Side-chain changes in an antibody Fv designed against an actinomycete protein

The starting design was an antibody Fv modelled against a regulator of ribonuclease activity B domain-containing protein from Actinomycetes. None of the binders described here was made or assayed, and both structures and binding effects are predictions.

Target: MAPGFLRRLFGRGGAATLDPARADLVVVAQGFDDAEASSAALARATGLRPDAPAVLRHHLRVPPDQVARVCELAAQDEYAPAPHPSGPGTDPLETLILQRVQVVDALHLSQERSRMAGLAQRHDGSADGWDVLQPGPEGAGGR

Starting design: VH: EVKLLESGPGLVQPSQTLSLTCTVSGFSLTSYAVSWVRQPPGKGLEWIAAIGPYGNKYYNSALKSRLSINRDTSKSQVFLKMNSLQTEDTAIYFCTRMSIPQIMDYWGPGTMVTVSS VL: DIQMTQSPPSLSASLGDKVTITCQASQDISIFFAWYQQKPGKAPRQLIRYAKFLDLGTPSRFSGSGSGRDFSFSISNVASEDIASYYCLQFYDWPTFGAGTKLEIK

Predicted structure:
């Protein structure tokens, strides 16, 4: 699979990076319990490659009239909207998944969890959880 | 305040080289990409080239042999050159800022380029 | 290159109508897609990015939907200030615009 236009335009020459549109991305770590420490969640994540780039996604719910402002503020920290399944049509809050590519460790995950929780709360929403995606053990096309 | 401003020659003759400058303010060329988009009179938009925050350069494949994009980050300027101009290159030329989160969120007002003898 | 087939090429509406513009991509482009408004004599303005996410300042009567190959853009309660041409853009690969839709008010 060829890398997408944005990955090419914004990539560093010669450095490895991760295309968040890859079809072979799988969840390698996640947490939907805000009382769970980031270090504990990563310790139980046996498939995570800690030195490699990952897609970090934050699962937010915000009022529909706040989505544009939340997205604009998150963009200052390089977060972009991600595709997500449609939520139930009866929820008054809108599902919003924000993602960026980074190397994930416990310190940086904890910082970003706090940043996203604060952002959502200031806009009458919540941060429900997070997940981390990396290519599967051999990818969707083998290896 | 984010701003982009195109400047260019206005009128040029066929076979000459077009030189355009996009002068930016309110952001760094080392943090954002800049694209050039053109629009012939009465017609649609056509993306023609981009330069990324690390200097990666990309061109519309139909025009690539005639295009060169460069920048001077210390002067906040992006330059576009197009060789071997033809009347079909008559268009308004826009520059626009790009980022992964915001895509093409700020545009210059455009500069008209007329290719005519 | 990825081609964007935009329809209709022109559209006439009354104030207060709902109008819908569509774009179809020649391949799956996920949500790497945006909508632009261009008023006569002006630069384009991005209204919606990543298929459905309104840029700040875009009125809520504008909406976008779709993923993959089929995308829609709607204006509810059309107003006189909505007279413009509308363009879709894919940025999954080399950016390509749709041919545009000119909206006129009766």
């Amino acid at each position: 699979m060829a890398p997408g236009f944005l990955r090419r335009l914004f990539g560093r020459g010669g450095a490895a990076t991760l295309d968040p549109a890859r079809a072979d991305l799988v969840v390698v770590a996640q947490g939907f319990d805000d009382a769970e420490a980031s270090s504990a969640a990563l310790a139980r994540a046996t498939g995570l490659r800690p030195d490699a780039p990952a897609v970090l996604r934050h699962h937010l719910r915000v009022p529909p009239d706040q989505v544009a402002r939340v997205c604009e503020l998150a963009a200052q920290d390089e977060y972009a909207p991600a595709p997500h399944p449609s939520g139930p049509g009866t929820d008054p809050l809108e599902t919003l998944i924000l993602q960026r590519v980074q190397v994930v460790d416990a310190l940086h995950l904890s910082q970003e969890r706090s940043r996203m929780a604060g952002l959502a709360q200031r806009h009458d929403g919540s941060a429900d959880g997070w997940d981390v995606l990396q290519p599967g053990p051999e990818g969707a096309g083998g290896r | 305040e984010v701003k982009l401003l195109e400047s260019g020659p206005g009128l040029v003759q066929p076979s000459q080289t077009l030189s355009l400058t996009c002068t930016v303010s309110g952001f760094s060329l080392t943090s954002y990409a800049v694209s050039w988009v053109r629009q012939p009179p009465g017609k649609g938009l056509e993306w023609i080239a981009a330069i990324g925050p690390y200097g990666n350069k990309y061109y519309n494949s139909a025009l690539k042999s005639r295009l060169s994009i460069n920048r001077d980050t210390s002067k906040s300027q992006v330059f576009l050159k197009m060789n071997s101009l033809q009347t079909e290159d008559t268009a308004i030329y826009f520059c626009t800022r790009m980022s992964i989160p915001q895509i093409m969120d700020y545009w210059g007002p455009g500069t008209m380029v007329t290719v005519s003898s | 290159d990825i081609q964007m087939t935009q329809s209709p090429p022109s559209l006439s509406a009354s104030l207060g109508d709902k109008v819908t513009i569509t774009c179809q991509a020649s391949q799956d482009i996920s949500i790497f897609f945006a909508w632009y408004q261009q008023k006569p004599g002006k630069a384009p303005r991005q209204l919606i990015r990543y298929a459905k996410f309104l840029d700040l300042g875009t009125p809520s009567r504008f909406s976008g939907s779709g993923s993959g190959r089929d995308f829609s853009f709607s204006i509810s309660n059309v107003a006189s200030e909505d007279i413009a041409s509308y363009y879709c853009l894919q940025f999954y690969d080399w950016p390509t615009f749709g041919a545009g839709t000119k909206l006129e008010i009766k």

Binder residues are marked HC (heavy chain) or LC (light chain), and unmarked residues belong to the target. Numbering runs sequentially along each chain and follows no antibody scheme.

The Fv sat across two regions of the target. Near the N terminus, a short helix presented Phe5, Leu6, Leu9 and Phe10 to a largely hydrophobic surface formed by the HC loops, CDR-L1 and CDR-L3. The second region, a helix and loop running from Val67 to His84, met CDR-H3, CDR-L1 and CDR-L2. This design served as the first lead.

(1) Following LC F53Y and LC P95A, the binder was predicted to bind much less tightly than the starting design. LC Phe53 had rested against Val67, Pro81 and Leu96, whereas the tyrosine lay against His84 and Pro85 in a shifted pose. LC Ala95 kept the proline's contact with Phe5, but HC Pro101 lost Ala75 and Glu78. The added hydroxyl may have suited the nonpolar patch poorly, although the effects of the two changes could not be separated.

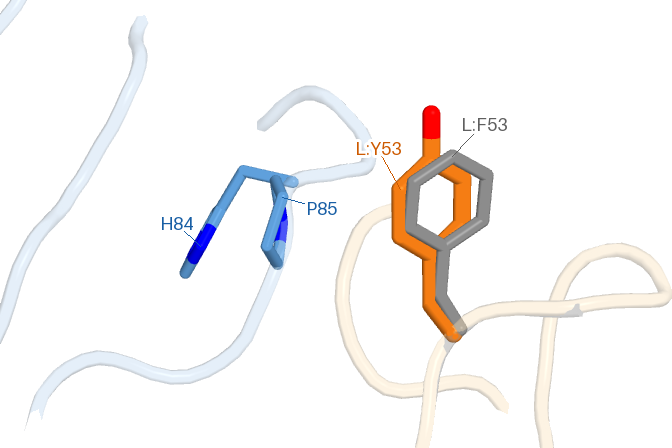
LC F53Y near target His84 and Pro85, with the old binder laid onto the new pose, the old side chain in gray, the new one in orange and target residues in blue. Each close-up shows one of several predicted models, with close polar atoms joined by dashes; only those that persist from model to model count as bonds in the text.

(2) The predicted effect of HC P101V, relative to the current lead, was a large reduction in binding. In CDR-H3, the proline had fitted against Ala75, Glu78, Tyr79 and Ala80, where the target's helix gives way to a loop. Valine reached only Cys71 and Ala75, and the neighbouring HC Gln102 lost its hold on Ala75. The rigid proline ring probably both matched this surface and kept CDR-H3 in shape.

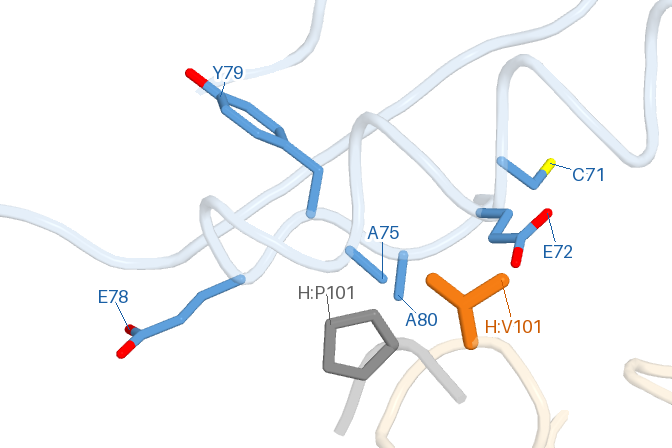
HC P101V with target Cys71, Glu72, Ala75 and Glu78 to Ala80.

(3) LC F53H was evaluated on its own, and the prediction was strongly unfavorable. Histidine gave up the CDR-L2 contacts with Val67, Pro81 and Leu96 and found no stable replacement. The pose shifted, and HC Pro101 parted from Ala75, Glu78 and Tyr79. A smaller, more polar ring was apparently a poor substitute for phenylalanine on this hydrophobic patch.

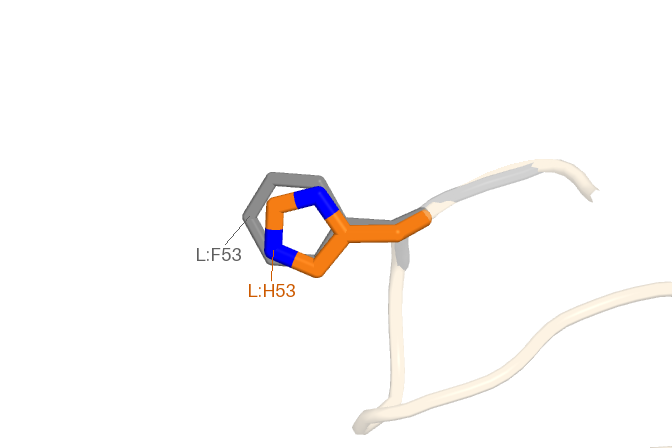
LC F53H, with the old binder laid onto the new pose and no target residue near enough to be drawn.

(4) After HC A33Y and LC L56Y, the binder was expected to hold the target far more loosely than the current lead did. HC Ala33 in CDR-H1 had lain against Leu9 and Phe10, and LC Leu56 in CDR-L2 against Ala68, Arg69 and Glu72. The variant could not be placed reliably on the target, so its contacts were unknown. Crowding by a bulky tyrosine was plausible at either site, particularly in the space left by an alanine.

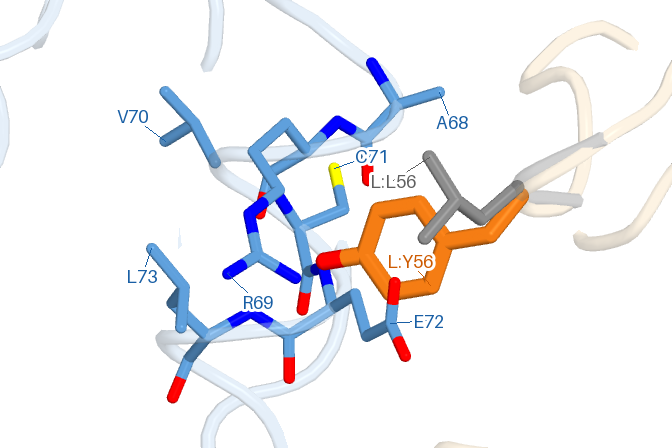
LC L56Y beside target Ala68 to Leu73, with the variant laid onto the earlier design's pose.

(5) Versus the current lead, the variant with HC Y54H and LC I31Q was predicted to be much the weaker binder. In CDR-H2, histidine kept the tyrosine's contact and hydrogen bond with Arg12 but no longer covered Phe10 and Gly11. In CDR-L1, glutamine stayed against Ala82 and Pro83 and added a hydrogen bond to the Pro81 backbone. That bond may have been too little to offset the lost aromatic surface or the cost of partly burying a polar amide.

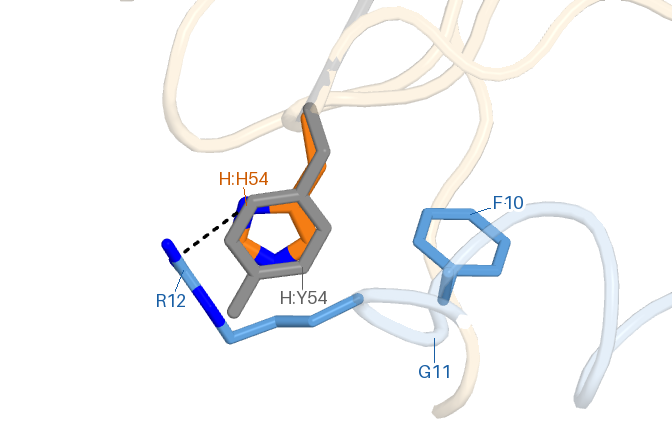
HC Y54H with target Phe10, Gly11 and Arg12.

(6) When changed by HC I100L, the binder was predicted to bind about as strongly as the current lead. Leucine met Leu6 and Phe10 from CDR-H3 as isoleucine had, although the adjacent HC Pro101 lost Tyr79. The site seemed to tolerate different branching in a hydrophobic side chain of the same size. The change was not carried forward.

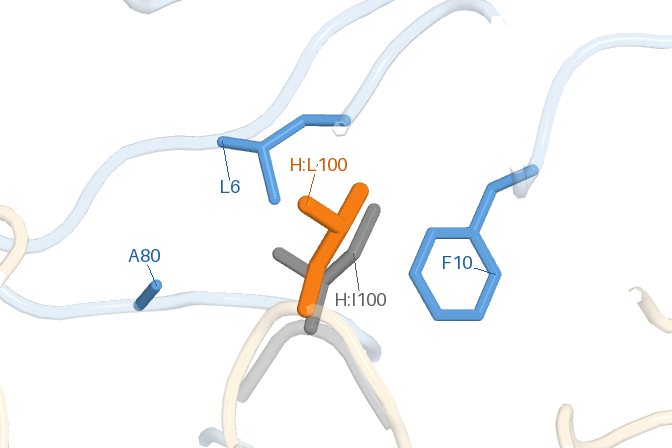
HC I100L with target Leu6, Phe10 and Ala80.

(7) Following HC Y58N and HC I103L, modelled binding was much weaker than in the current lead. HC Tyr58 in CDR-H2 had spanned Phe5, Arg8 and Leu9. Asparagine still touched Phe5 and formed a hydrogen bond to Arg8, but lost Leu9. HC residue 103 made no lasting target contact in either form. Removal of the broad aromatic ring was the more direct explanation, though an effect of HC I103L on the shape of CDR-H3 could not be excluded.

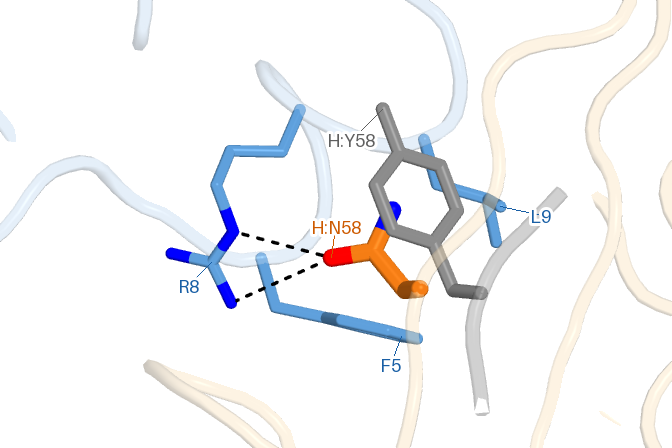
HC Y58N with target Phe5, Arg8 and Leu9.

(8) The computed effect of LC F53W with LC F91V was to reduce binding sharply. Tryptophan made no settled contact with the target, giving up Val67, Pro81 and Leu96, while LC Val91 in CDR-L3 retained Leu6. HC Pro101 also lost Glu78, Tyr79 and Ala80. The indole may have been too large for the site that phenylalanine had occupied, but the smaller side chain at LC 91 could also have contributed.

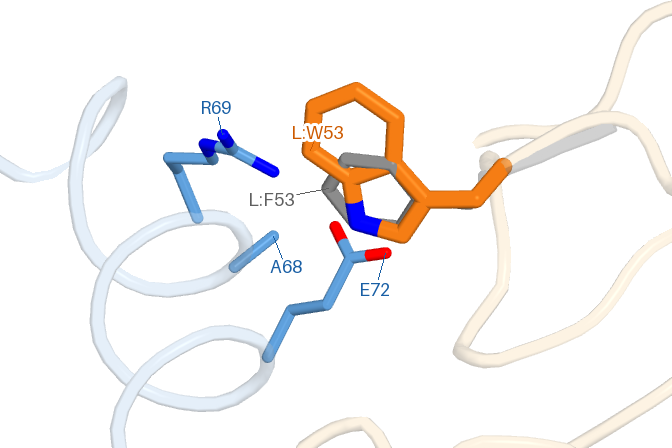
LC F53W near target Ala68, Arg69 and Glu72, with the old binder laid onto the new pose.

(9) LC L56R was assessed against the current lead, and the predicted effect was strongly unfavorable. Arginine formed a salt bridge with Glu72, but it lost the leucine's packing against Ala68 and Arg69 and brought its positive charge close to that of Arg69. Repulsion and lost nonpolar contact probably outweighed the new ion pair, a risk wherever opposite charges share one face of a target helix.

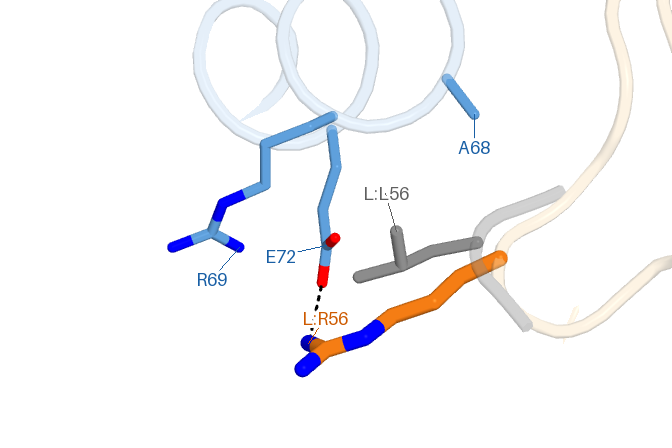
LC L56R with target Ala68, Arg69 and Glu72.

(10) After HC S99D and LC L56F, the modelled hold on the target was far looser than that of the current lead. Phenylalanine maintained none of the leucine's contacts with Ala68, Arg69 and Glu72. In CDR-H3, HC residue 99 only grazed Phe10, whether as serine or aspartate. The ring may have fitted the helix poorly, and a new charge near hydrophobic Phe10 may have added a cost.

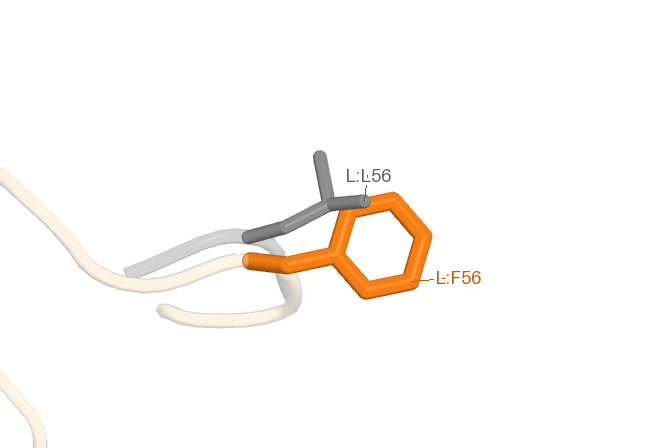
LC L56F, with the old binder laid onto the new pose and no target residue within drawing range.

(11) Versus the current lead, the LC W94I variant was predicted to be the weaker binder, though by less than in the earlier losses. The CDR-L3 tryptophan had only brushed Phe5 and Arg8, and isoleucine made firmer contact with Phe5. Elsewhere, HC Ile103 gained Leu6, while HC Met98 lost Phe5 and LC Leu56 lost Ala68. These mixed changes did not clearly explain the result.

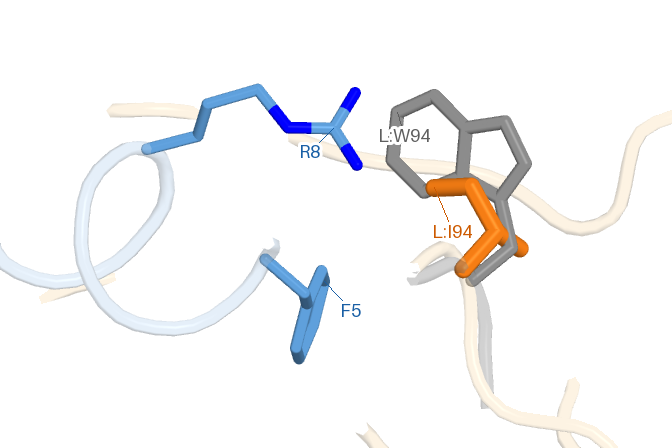
LC W94I with target Phe5 and Arg8.

(12) When changed by HC I51N, the binder was expected to bind much less strongly. This CDR-H2 position made only glancing contact with Leu9 before and after, and the sole loss was between LC Leu56 and Ala68, so the contacts did not account for the drop. An isoleucine here commonly faces into the antibody domain, and a polar replacement may have weakened the support beneath the loop.

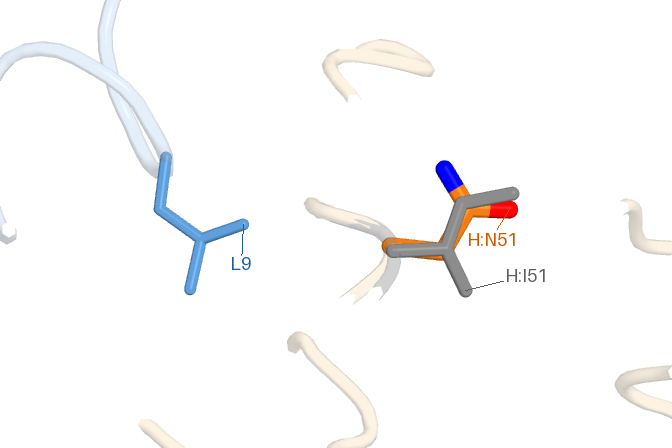
HC I51N with target Leu9.

(13) Following LC F91I and LC Y92R, the binder was predicted to bind more tightly than the current lead, which was still the starting design. In CDR-L3, LC Ile91 kept the contact with Leu6. LC Arg92 preserved the main-chain hydrogen bond with Phe5 and added a salt bridge to Asp19, while HC Met98 exchanged Phe5 for Leu9. Adding an ion pair while keeping the local contacts was a plausible source of the gain, although neither change was examined alone. Both were carried forward in the new lead.

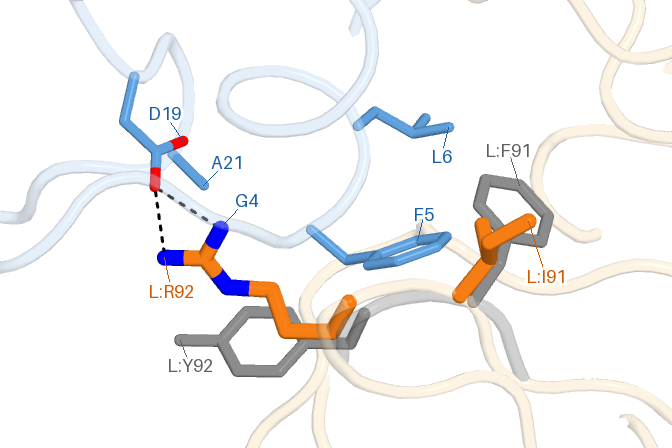
LC Y92R and LC F91I with target Gly4, Phe5, Leu6, Asp19 and Ala21.

(14) The predicted effect of HC M98L, relative to that lead, was to improve binding. At this CDR-H3 position, methionine had contacted Leu9, whereas leucine engaged both Leu6 and Leu9. The branched, less flexible side chain probably fitted the hydrophobic face of the N-terminal helix more closely. The change joined LC F91I and LC Y92R in the current lead.

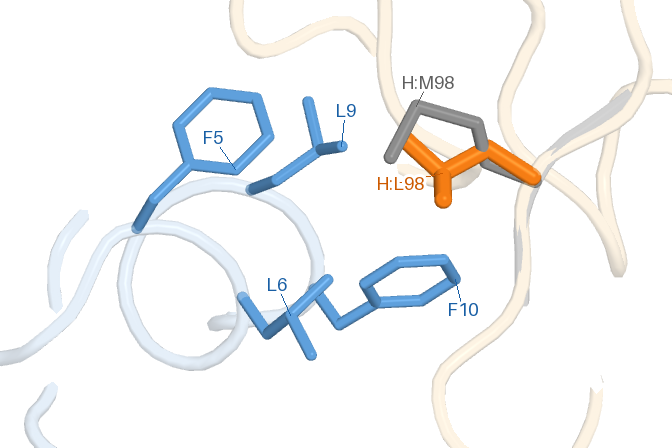
HC M98L with target Phe5, Leu6, Leu9 and Phe10.

(15) HC L98V and LC L56K were evaluated together, and the prediction was strongly unfavorable. Where HC Leu98 had pressed against Leu6 and Leu9, valine merely skimmed the N-terminal helix. LC Lys56 lost Ala68, Arg69 and Glu72 without finding a stable partner. The pose shifted, and HC Pro101 left Tyr79 and Ala80. Valine was probably too short and lysine poorly suited to a site beside Arg69, but their shares of the loss were unknown. Neither change was kept.

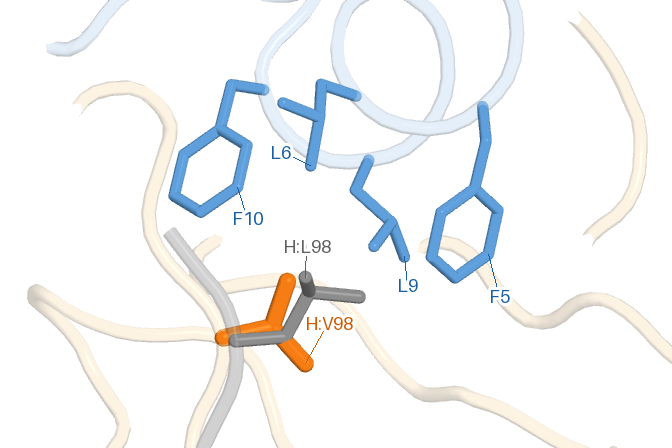
HC L98V with target Phe5, Leu6, Leu9 and Phe10, the old binder laid onto the new pose.

The best design overall was variant 14, which carried HC M98L, LC F91I and LC Y92R and was predicted to bind better than the starting design.

Final design: VH: EVKLLESGPGLVQPSQTLSLTCTVSGFSLTSYAVSWVRQPPGKGLEWIAAIGPYGNKYYNSALKSRLSINRDTSKSQVFLKMNSLQTEDTAIYFCTRLSIPQIMDYWGPGTMVTVSS VL: DIQMTQSPPSLSASLGDKVTITCQASQDISIFFAWYQQKPGKAPRQLIRYAKFLDLGTPSRFSGSGSGRDFSFSISNVASEDIASYYCLQIRDWPTFGAGTKLEIK

Its interface was modelled with confidence and covered both original regions. Besides the salt bridge from LC Arg92 to Asp19, it showed salt bridges from LC Asp93 to Arg8 and from LC Arg49 to Glu72. Glu72 also formed a hydrogen bond with HC Gln102, although it lay near the like charge of HC Asp105.

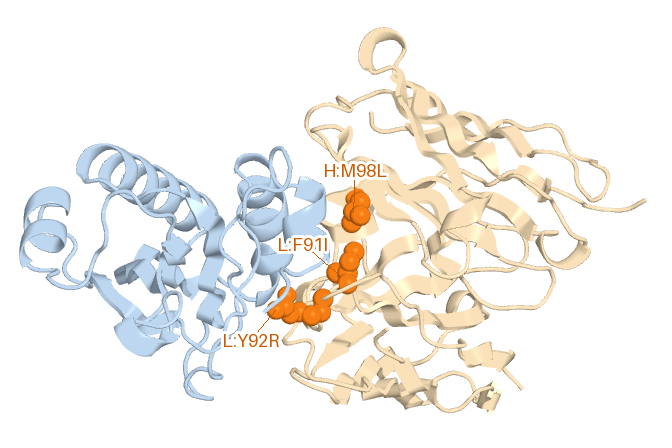
The final complex, with the target in pale blue, the binder in pale orange and the side chains that differ from the starting design as orange spheres.

Against this target, the predictions favored close hydrophobic packing around Phe5, Leu6, Leu9 and Phe10. Leucine served best at HC 98, and isoleucine or leucine served at HC 100. The best design also kept a small alanine at HC 33 and broad tyrosine rings at HC 54 and HC 58, though the evidence for these came from paired changes. In CDR-L3, the favored combination was isoleucine at LC 91 against the helix and arginine at LC 92 within reach of Asp19.

On the second region, the predictions favored proline at HC 101, phenylalanine at LC 53 against Val67, Pro81 and Leu96, and leucine at LC 56. They disfavored variants with a more polar or larger ring at LC 53, or with an aromatic or positively charged side chain at LC 56. They also favored retaining HC Ile51 and LC Trp94, despite their marginal target contact at the start. A new hydrogen bond or salt bridge did not rescue variants that gave up nonpolar packing.